# Fitting a nanobody to a cysteine methyltransferase

This site on a cysteine methyltransferase from an Acidobacteriota bacterium posed a mixed chemical problem. Its loops offered backbone groups and a glutamate that needed polar partners, while a neighboring helix presented leucine and alanine among charged residues. A binder had to suit both surfaces at once. All structures and binding outcomes described here were computed, and none came from an assay.

Target sequence: MLLVDELPSPIGPLTLTVRDGRVCLLHFGPRDSYVDRALARWYPGVTAAAGTAPHVREMLDSYFDGNIAALDRIDVEFNGTPFQRRVWDALRSIEAGATTSYAALAHVVGAPRAVRAVGAANGANPVAVIVPCHRVIGSNGSLTGYGGGMDRKKWLLAHEARHSGLFHSVPGSRSSVLDPGSRF

Starting nanobody: QVQLVESGGGLVQAGGSLRLSCAASGRTSSISTNGWFRQAPGKEREFVAAIISVLDETYYADSVKGRFTISRDNAKNTVYLQMNSLKPEDTAVYYCAAIGGGILAIPERYFDYWGQGTQVTVSS

Numbering runs sequentially along each chain. At the start, the nanobody's CDR2 loop covered the target's Leu143 and the helix around Ala158, while CDR3 reached the target's Glu95, Thr99 and Ser139. Each mutant was built from and compared with the incumbent, the best design so far. All mutations were in the nanobody.

## Tyrosine 59 to tryptophan, glycine 102 to threonine, proline 107 to tyrosine

Computed binding fell sharply. In CDR2, Tyr59 had rested on the target's Ala161 and Arg162. In CDR3, Gly102 had hydrogen-bonded through its backbone to the target's Thr99 and Ser139, and Pro107 had met the target's Ser164. The mutant could not be placed reliably. All three replacements added bulk, but none could be blamed individually.

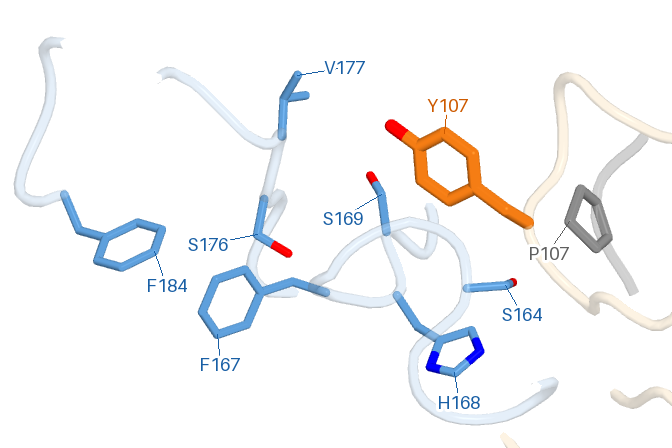
Proline 107 to tyrosine near the target's Ser164 and Phe167, with the old side chain gray, the new one orange and target residues blue. Here and below, any dashes link polar atoms that lie close in one sampled model; the text counts only contacts that most of the models share.

## Tyrosine 110 to asparagine

This CDR3 mutation was predicted to impair binding. Tyr110 had hydrogen-bonded to the target's Glu95 and lain against its Ala98. Asparagine, also polar but probably too short, held no lasting contact. The nanobody shifted, losing hydrogen bonds to the target's Thr99 and Ser139.

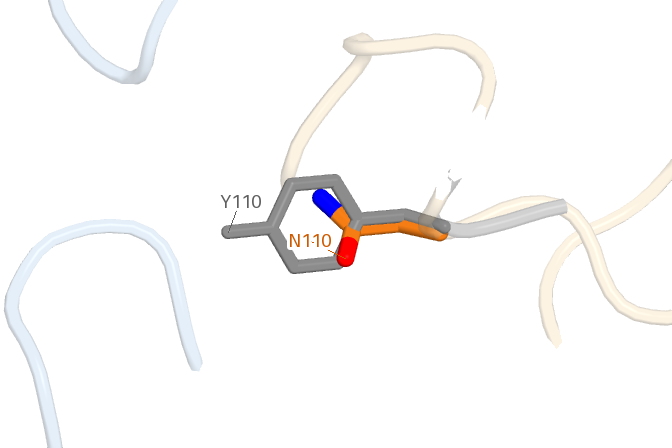
Tyrosine 110 to asparagine, with no target residue near enough to draw.

## Serine 29 to aspartate, glycine 101 to glutamate, alanine 105 to serine

The modelled interaction became much weaker. Ser29 in CDR1 had only grazed the target's Asn140, while Gly101 and Ala105 in CDR3 had brushed its Ser139 and Gly97–Ala98, respectively. No dependable binding geometry emerged, which the loss of such light contacts did not explain.

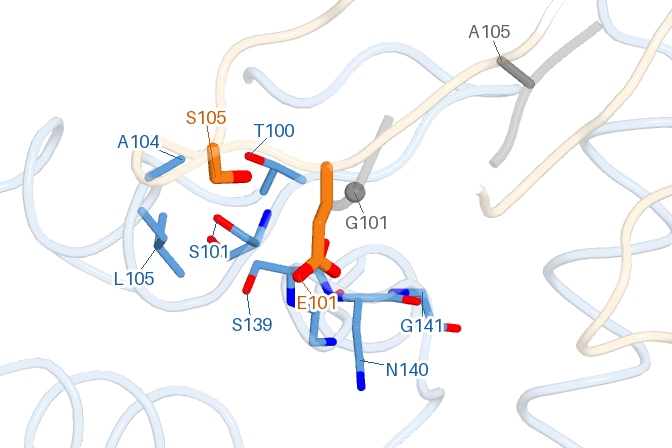
Glycine 101 to glutamate and alanine 105 to serine, with target residues including Ser101, Ser139 and Asn140.

## Isoleucine 106 to tyrosine

On its own, this CDR3 mutation was predicted to impair binding severely. Ile106 had sat against the target's Ala161, and with tyrosine the nanobody found no convincing orientation. A broad, rigid ring may have fitted poorly against the helix.

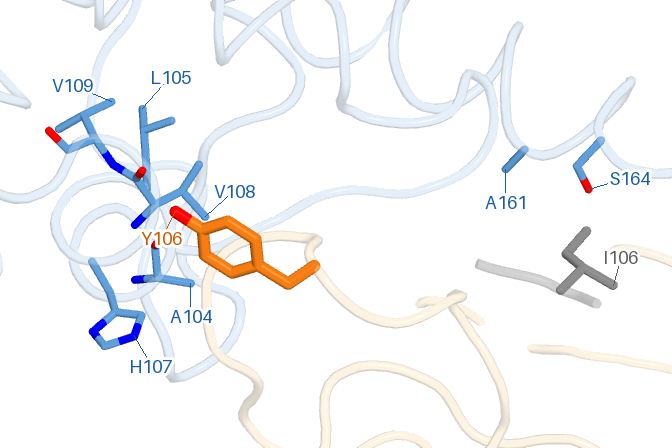
Isoleucine 106 to tyrosine, with target residues including Ala161 and Ser164.

## Isoleucine 106 to arginine, arginine 109 to phenylalanine, tyrosine 110 to glutamate

Computed binding went down with these CDR3 mutations. Arg106 traded contact with the target's Ala161 for a salt bridge to its Glu95. However, Phe109 and Glu110 made no stable contacts, so the earlier salt bridge and hydrogen bond to that glutamate vanished, and the nanobody moved. One new partner apparently did not replace two.

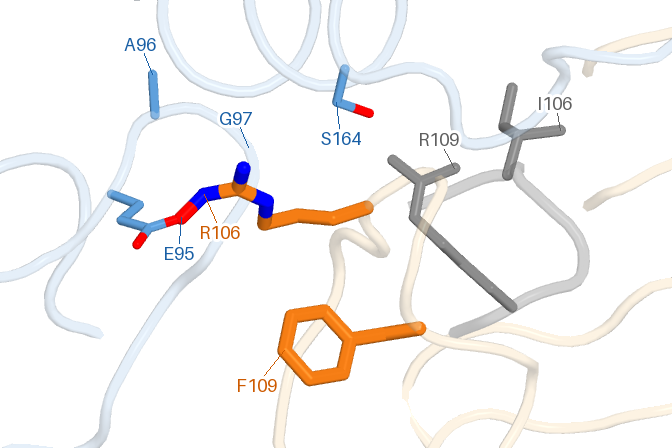
Arginine 109 to phenylalanine and isoleucine 106 to arginine, with the target's Glu95, Ala96, Gly97 and Ser164.

## Alanine 105 to glutamine

A much weaker modelled interaction followed this CDR3 mutation. Ala105 had lightly touched the target's Gly97 and Ala98, whereas the mutant had no trustworthy placement. Glutamine was probably too long for a position so near the target's backbone.

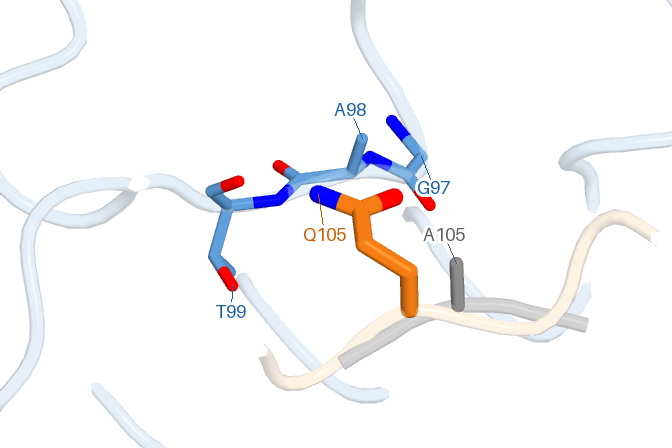
Alanine 105 to glutamine beside the target's Gly97, Ala98 and Thr99.

## Leucine 104 to isoleucine

This mutation was predicted to improve binding, and the mutant became the incumbent. Ile104, in CDR3, kept leucine's contacts with the target's Thr99 and Ile137 and added a backbone-to-backbone hydrogen bond with Thr99. The nanobody's Gly102 lost its bond to that threonine, while its Ile106 gained contact with the target's Phe167. Branching nearer the backbone may have favored an extended conformation suited to pairing with the target loop.

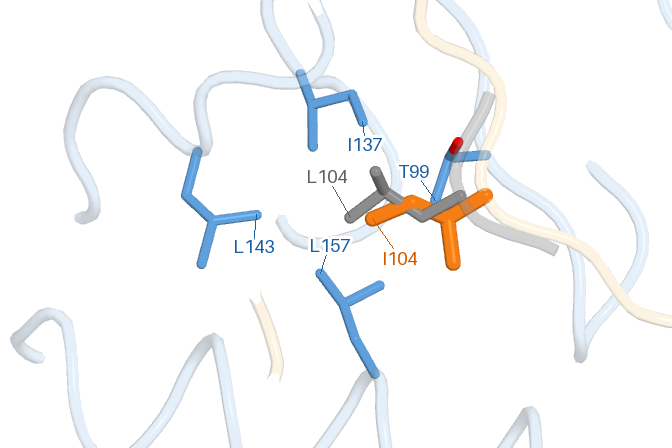
Leucine 104 to isoleucine among the target's Thr99, Ile137, Leu143 and Leu157.

## Glutamate 108 to arginine

Computed binding dropped steeply. Glu108 in CDR3 had only skimmed the target's Leu166, and arginine found no steady partner. The nanobody shifted, and its Arg109 and Tyr110 both let go of the target's Glu95. The damage seemed indirect, perhaps reflecting a rearrangement of this particular CDR3 sequence.

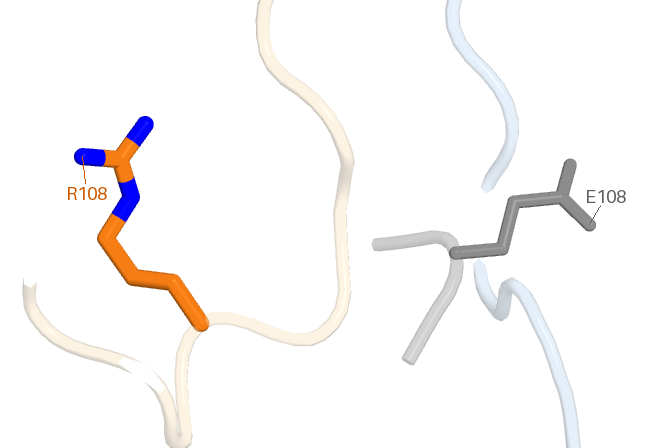
Glutamate 108 to arginine, with no target residue within drawing range.

## Valine 54 to glutamate, leucine 55 to tryptophan, isoleucine 104 to leucine, arginine 109 to lysine

Together these made the modelled interaction far weaker, leaving no credible complex. Val54 and Leu55 in CDR2 had both covered the target's Leu143, while Ile104 and Arg109 in CDR3 had held its Thr99 and Glu95. Charge and bulk on a hydrophobic patch were plausible culprits, though the mutant also undid the helpful isoleucine.

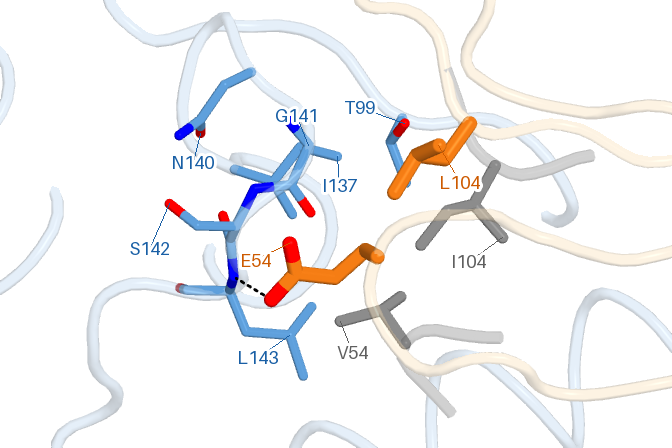
Isoleucine 104 to leucine and valine 54 to glutamate, with target residues including Thr99, Ile137 and Leu143.

## Isoleucine 103 to valine, proline 107 to arginine, glutamate 108 to arginine, arginine 109 to lysine

Computed binding went up, and all four CDR3 mutations passed into the new incumbent. Where proline had leaned on the target's Leu166, Arg107 formed a salt bridge with its Glu95 and touched its Ser164. Lys109 preserved the existing bridge, Val103 remained peripheral, and Gly102 regained its bond to the target's Thr99. Arg108, harmful alone, still had no stable contact. The extra positive partner for the target's glutamate was a likely benefit, but was not isolated.

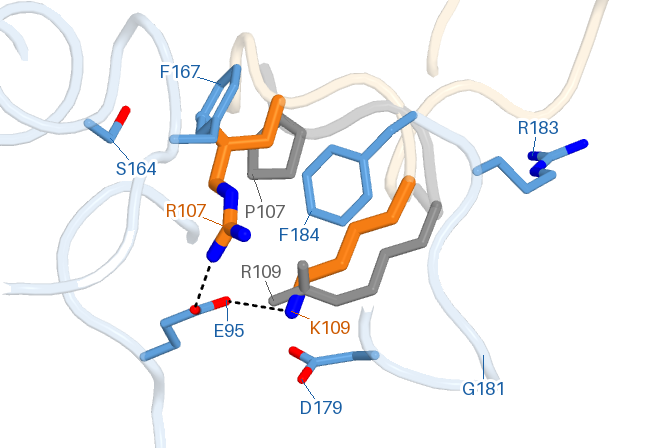
Proline 107 to arginine and arginine 109 to lysine, with target residues including Glu95, Ser164 and Phe167.

## Serine 32 to threonine, aspartate 56 to glutamate, valine 103 to isoleucine, arginine 107 to proline

This combination was predicted to impair binding greatly. Thr32 in CDR1 and Ile103 in CDR3 kept their predecessors' faint contacts, and Glu56 in CDR2 newly grazed the target's Lys154. Pro107 lost arginine's hold on the target's Glu95 and Ser164, and the nanobody repositioned. That lost salt bridge seemed the likeliest cause.

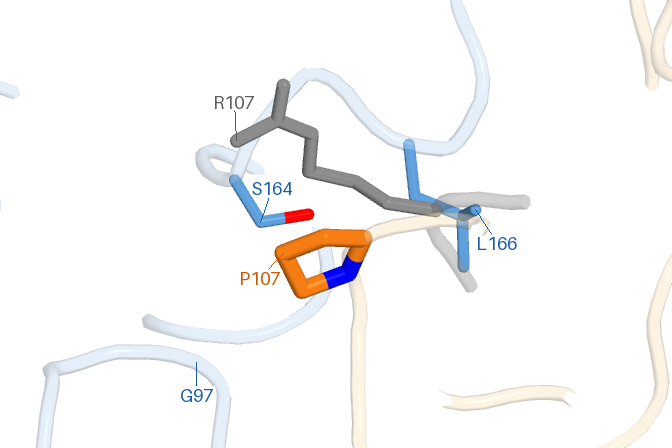
Arginine 107 to proline near the target's Gly97, Ser164 and Leu166.

## Leucine 55 to methionine

The modelled interaction weakened markedly. In CDR2, Leu55 had nestled among the target's Leu143, Lys154, Leu157 and Ala158, but methionine retained only the last two. Both side chains are hydrophobic, so leucine's branched shape probably mattered.

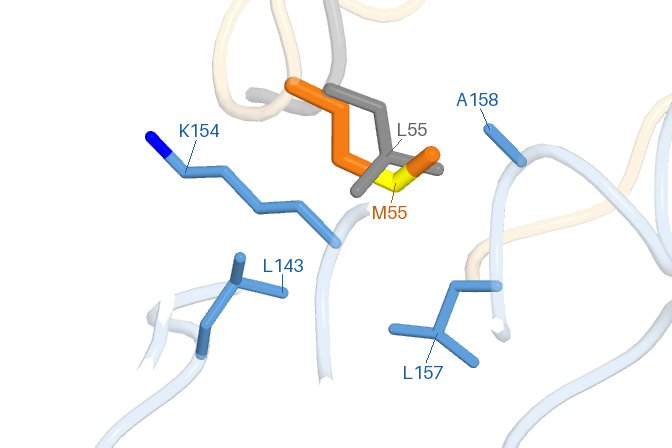
Leucine 55 to methionine among the target's Leu143, Lys154, Leu157 and Ala158.

## Serine 32 to threonine, aspartate 56 to glutamate, alanine 105 to serine

The modelled interaction grew stronger, and the incumbent took on all three mutations. Ser105 in CDR3 kept alanine's contact with the target's Ala98 and added a hydrogen bond to the backbone of its Gly97. As the nanobody shifted, Arg107 gained hydrogen bonds to the backbone of the target's Ala96 and Ser164. Thr32 and Glu56 merely brushed the target's Gly141 and Lys154. Serine's compact hydroxyl thus offered the clearest explanation, although it was never tested alone.

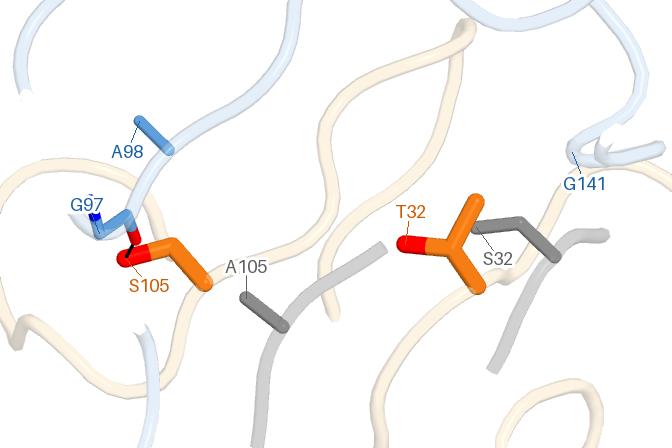
Alanine 105 to serine and serine 32 to threonine, with the target's Gly97, Ala98 and Gly141.

## Glutamate 57 to serine, isoleucine 106 to leucine, lysine 109 to arginine

Computed binding was essentially unchanged, so the incumbent stayed. Ser57 in CDR2 loosened contact with the target's Ala158. Despite a shift in position, Leu106 and Arg109 in CDR3 still engaged the target's Ala161 and Glu95, suggesting that these two positions accepted chemically similar substitutes.

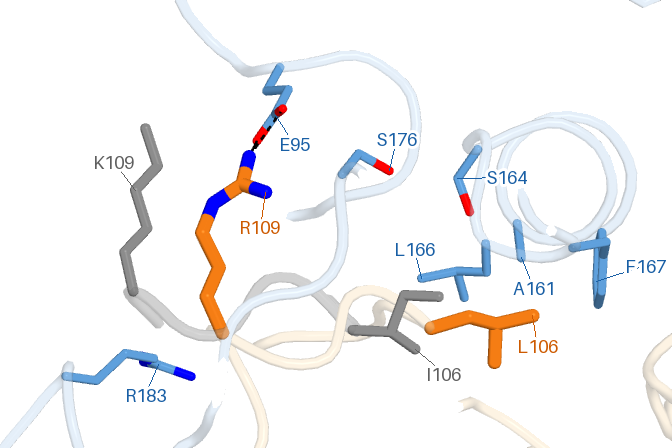
Isoleucine 106 to leucine and lysine 109 to arginine, with target residues including Glu95 and Ala161.

## Valine 54 to tyrosine, isoleucine 104 to leucine, arginine 108 to tryptophan

Computed binding suffered a large drop. Tyr54 in CDR2 left the target's Leu143 for Gly141 and Ser142, and Leu104 in CDR3 lost the backbone pairing with the target's Thr99. Trp108, replacing a nearly free arginine, reached the target's Val170 and Pro171, and the displaced nanobody gained framework contacts nearby. These additions apparently failed to offset losses at the center.

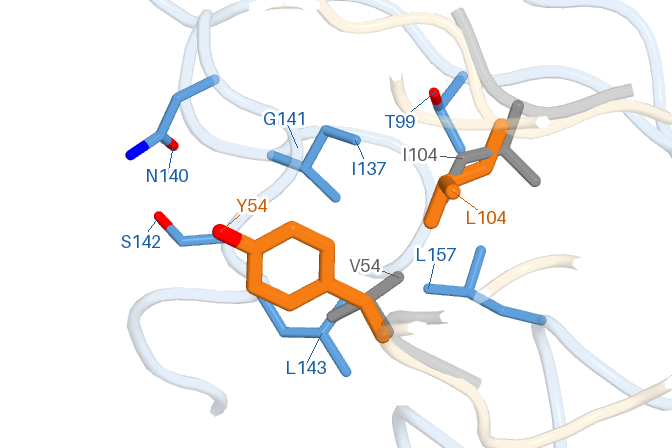
Isoleucine 104 to leucine and valine 54 to tyrosine, with target residues including Thr99, Gly141 and Leu143.

## Glycine 101 to glutamate

This CDR3 mutation left the modelled interaction about as strong as before, and the incumbent was retained. Like glycine, glutamate only skirted the target's Ser101 and Ser139. Its tolerance here, together with Ser105's, cast suspicion on Asp29 in the earlier mutant containing all three, though the backgrounds differed.

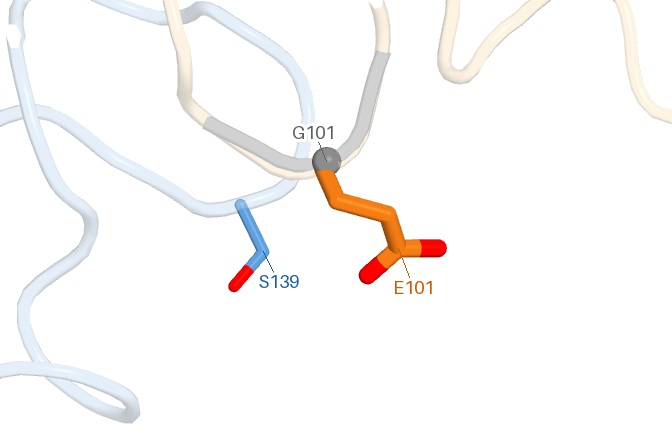
Glycine 101 to glutamate beside the target's Ser139.

## What the target wanted from a binder

The best design carried Thr32, Glu56, Val103, Ile104, Ser105, Arg107, Arg108 and Lys109. Its interface was modelled with confidence, and it was predicted to bind far better than the starting nanobody.

Final nanobody: QVQLVESGGGLVQAGGSLRLSCAASGRTSSITTNGWFRQAPGKEREFVAAIISVLEETYYADSVKGRFTISRDNAKNTVYLQMNSLKPEDTAVYYCAAIGGGVISIRRKYFDYWGQGTQVTVSS

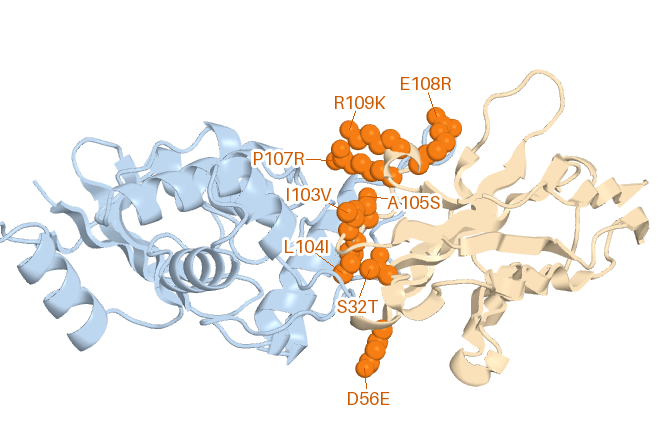
The final complex, with the target pale blue, the nanobody pale orange and side chains that differ from the start shown as orange spheres.

In CDR2, the predictions favored compact, branched hydrophobic residues, Val54 and especially Leu55, over the target's Leu143 and adjoining helix. The nanobody's Tyr59 and an aliphatic residue at 106 covered the target's Ala161.

In CDR3, they favored close backbone pairing, with Gly102 against the target's Ser139, Ile104 against its Thr99, and the small, polar Ser105 beside its Gly97. The target's Glu95 was best served by Arg107, lysine or arginine at 109, and Tyr110.

The predictions argued against methionine at the nanobody's position 55, glutamine at 105, tyrosine at 106 and removing the partners of the target's Glu95. Even the peripheral position 108 called for care, since the effect of arginine there depended on the surrounding sequence.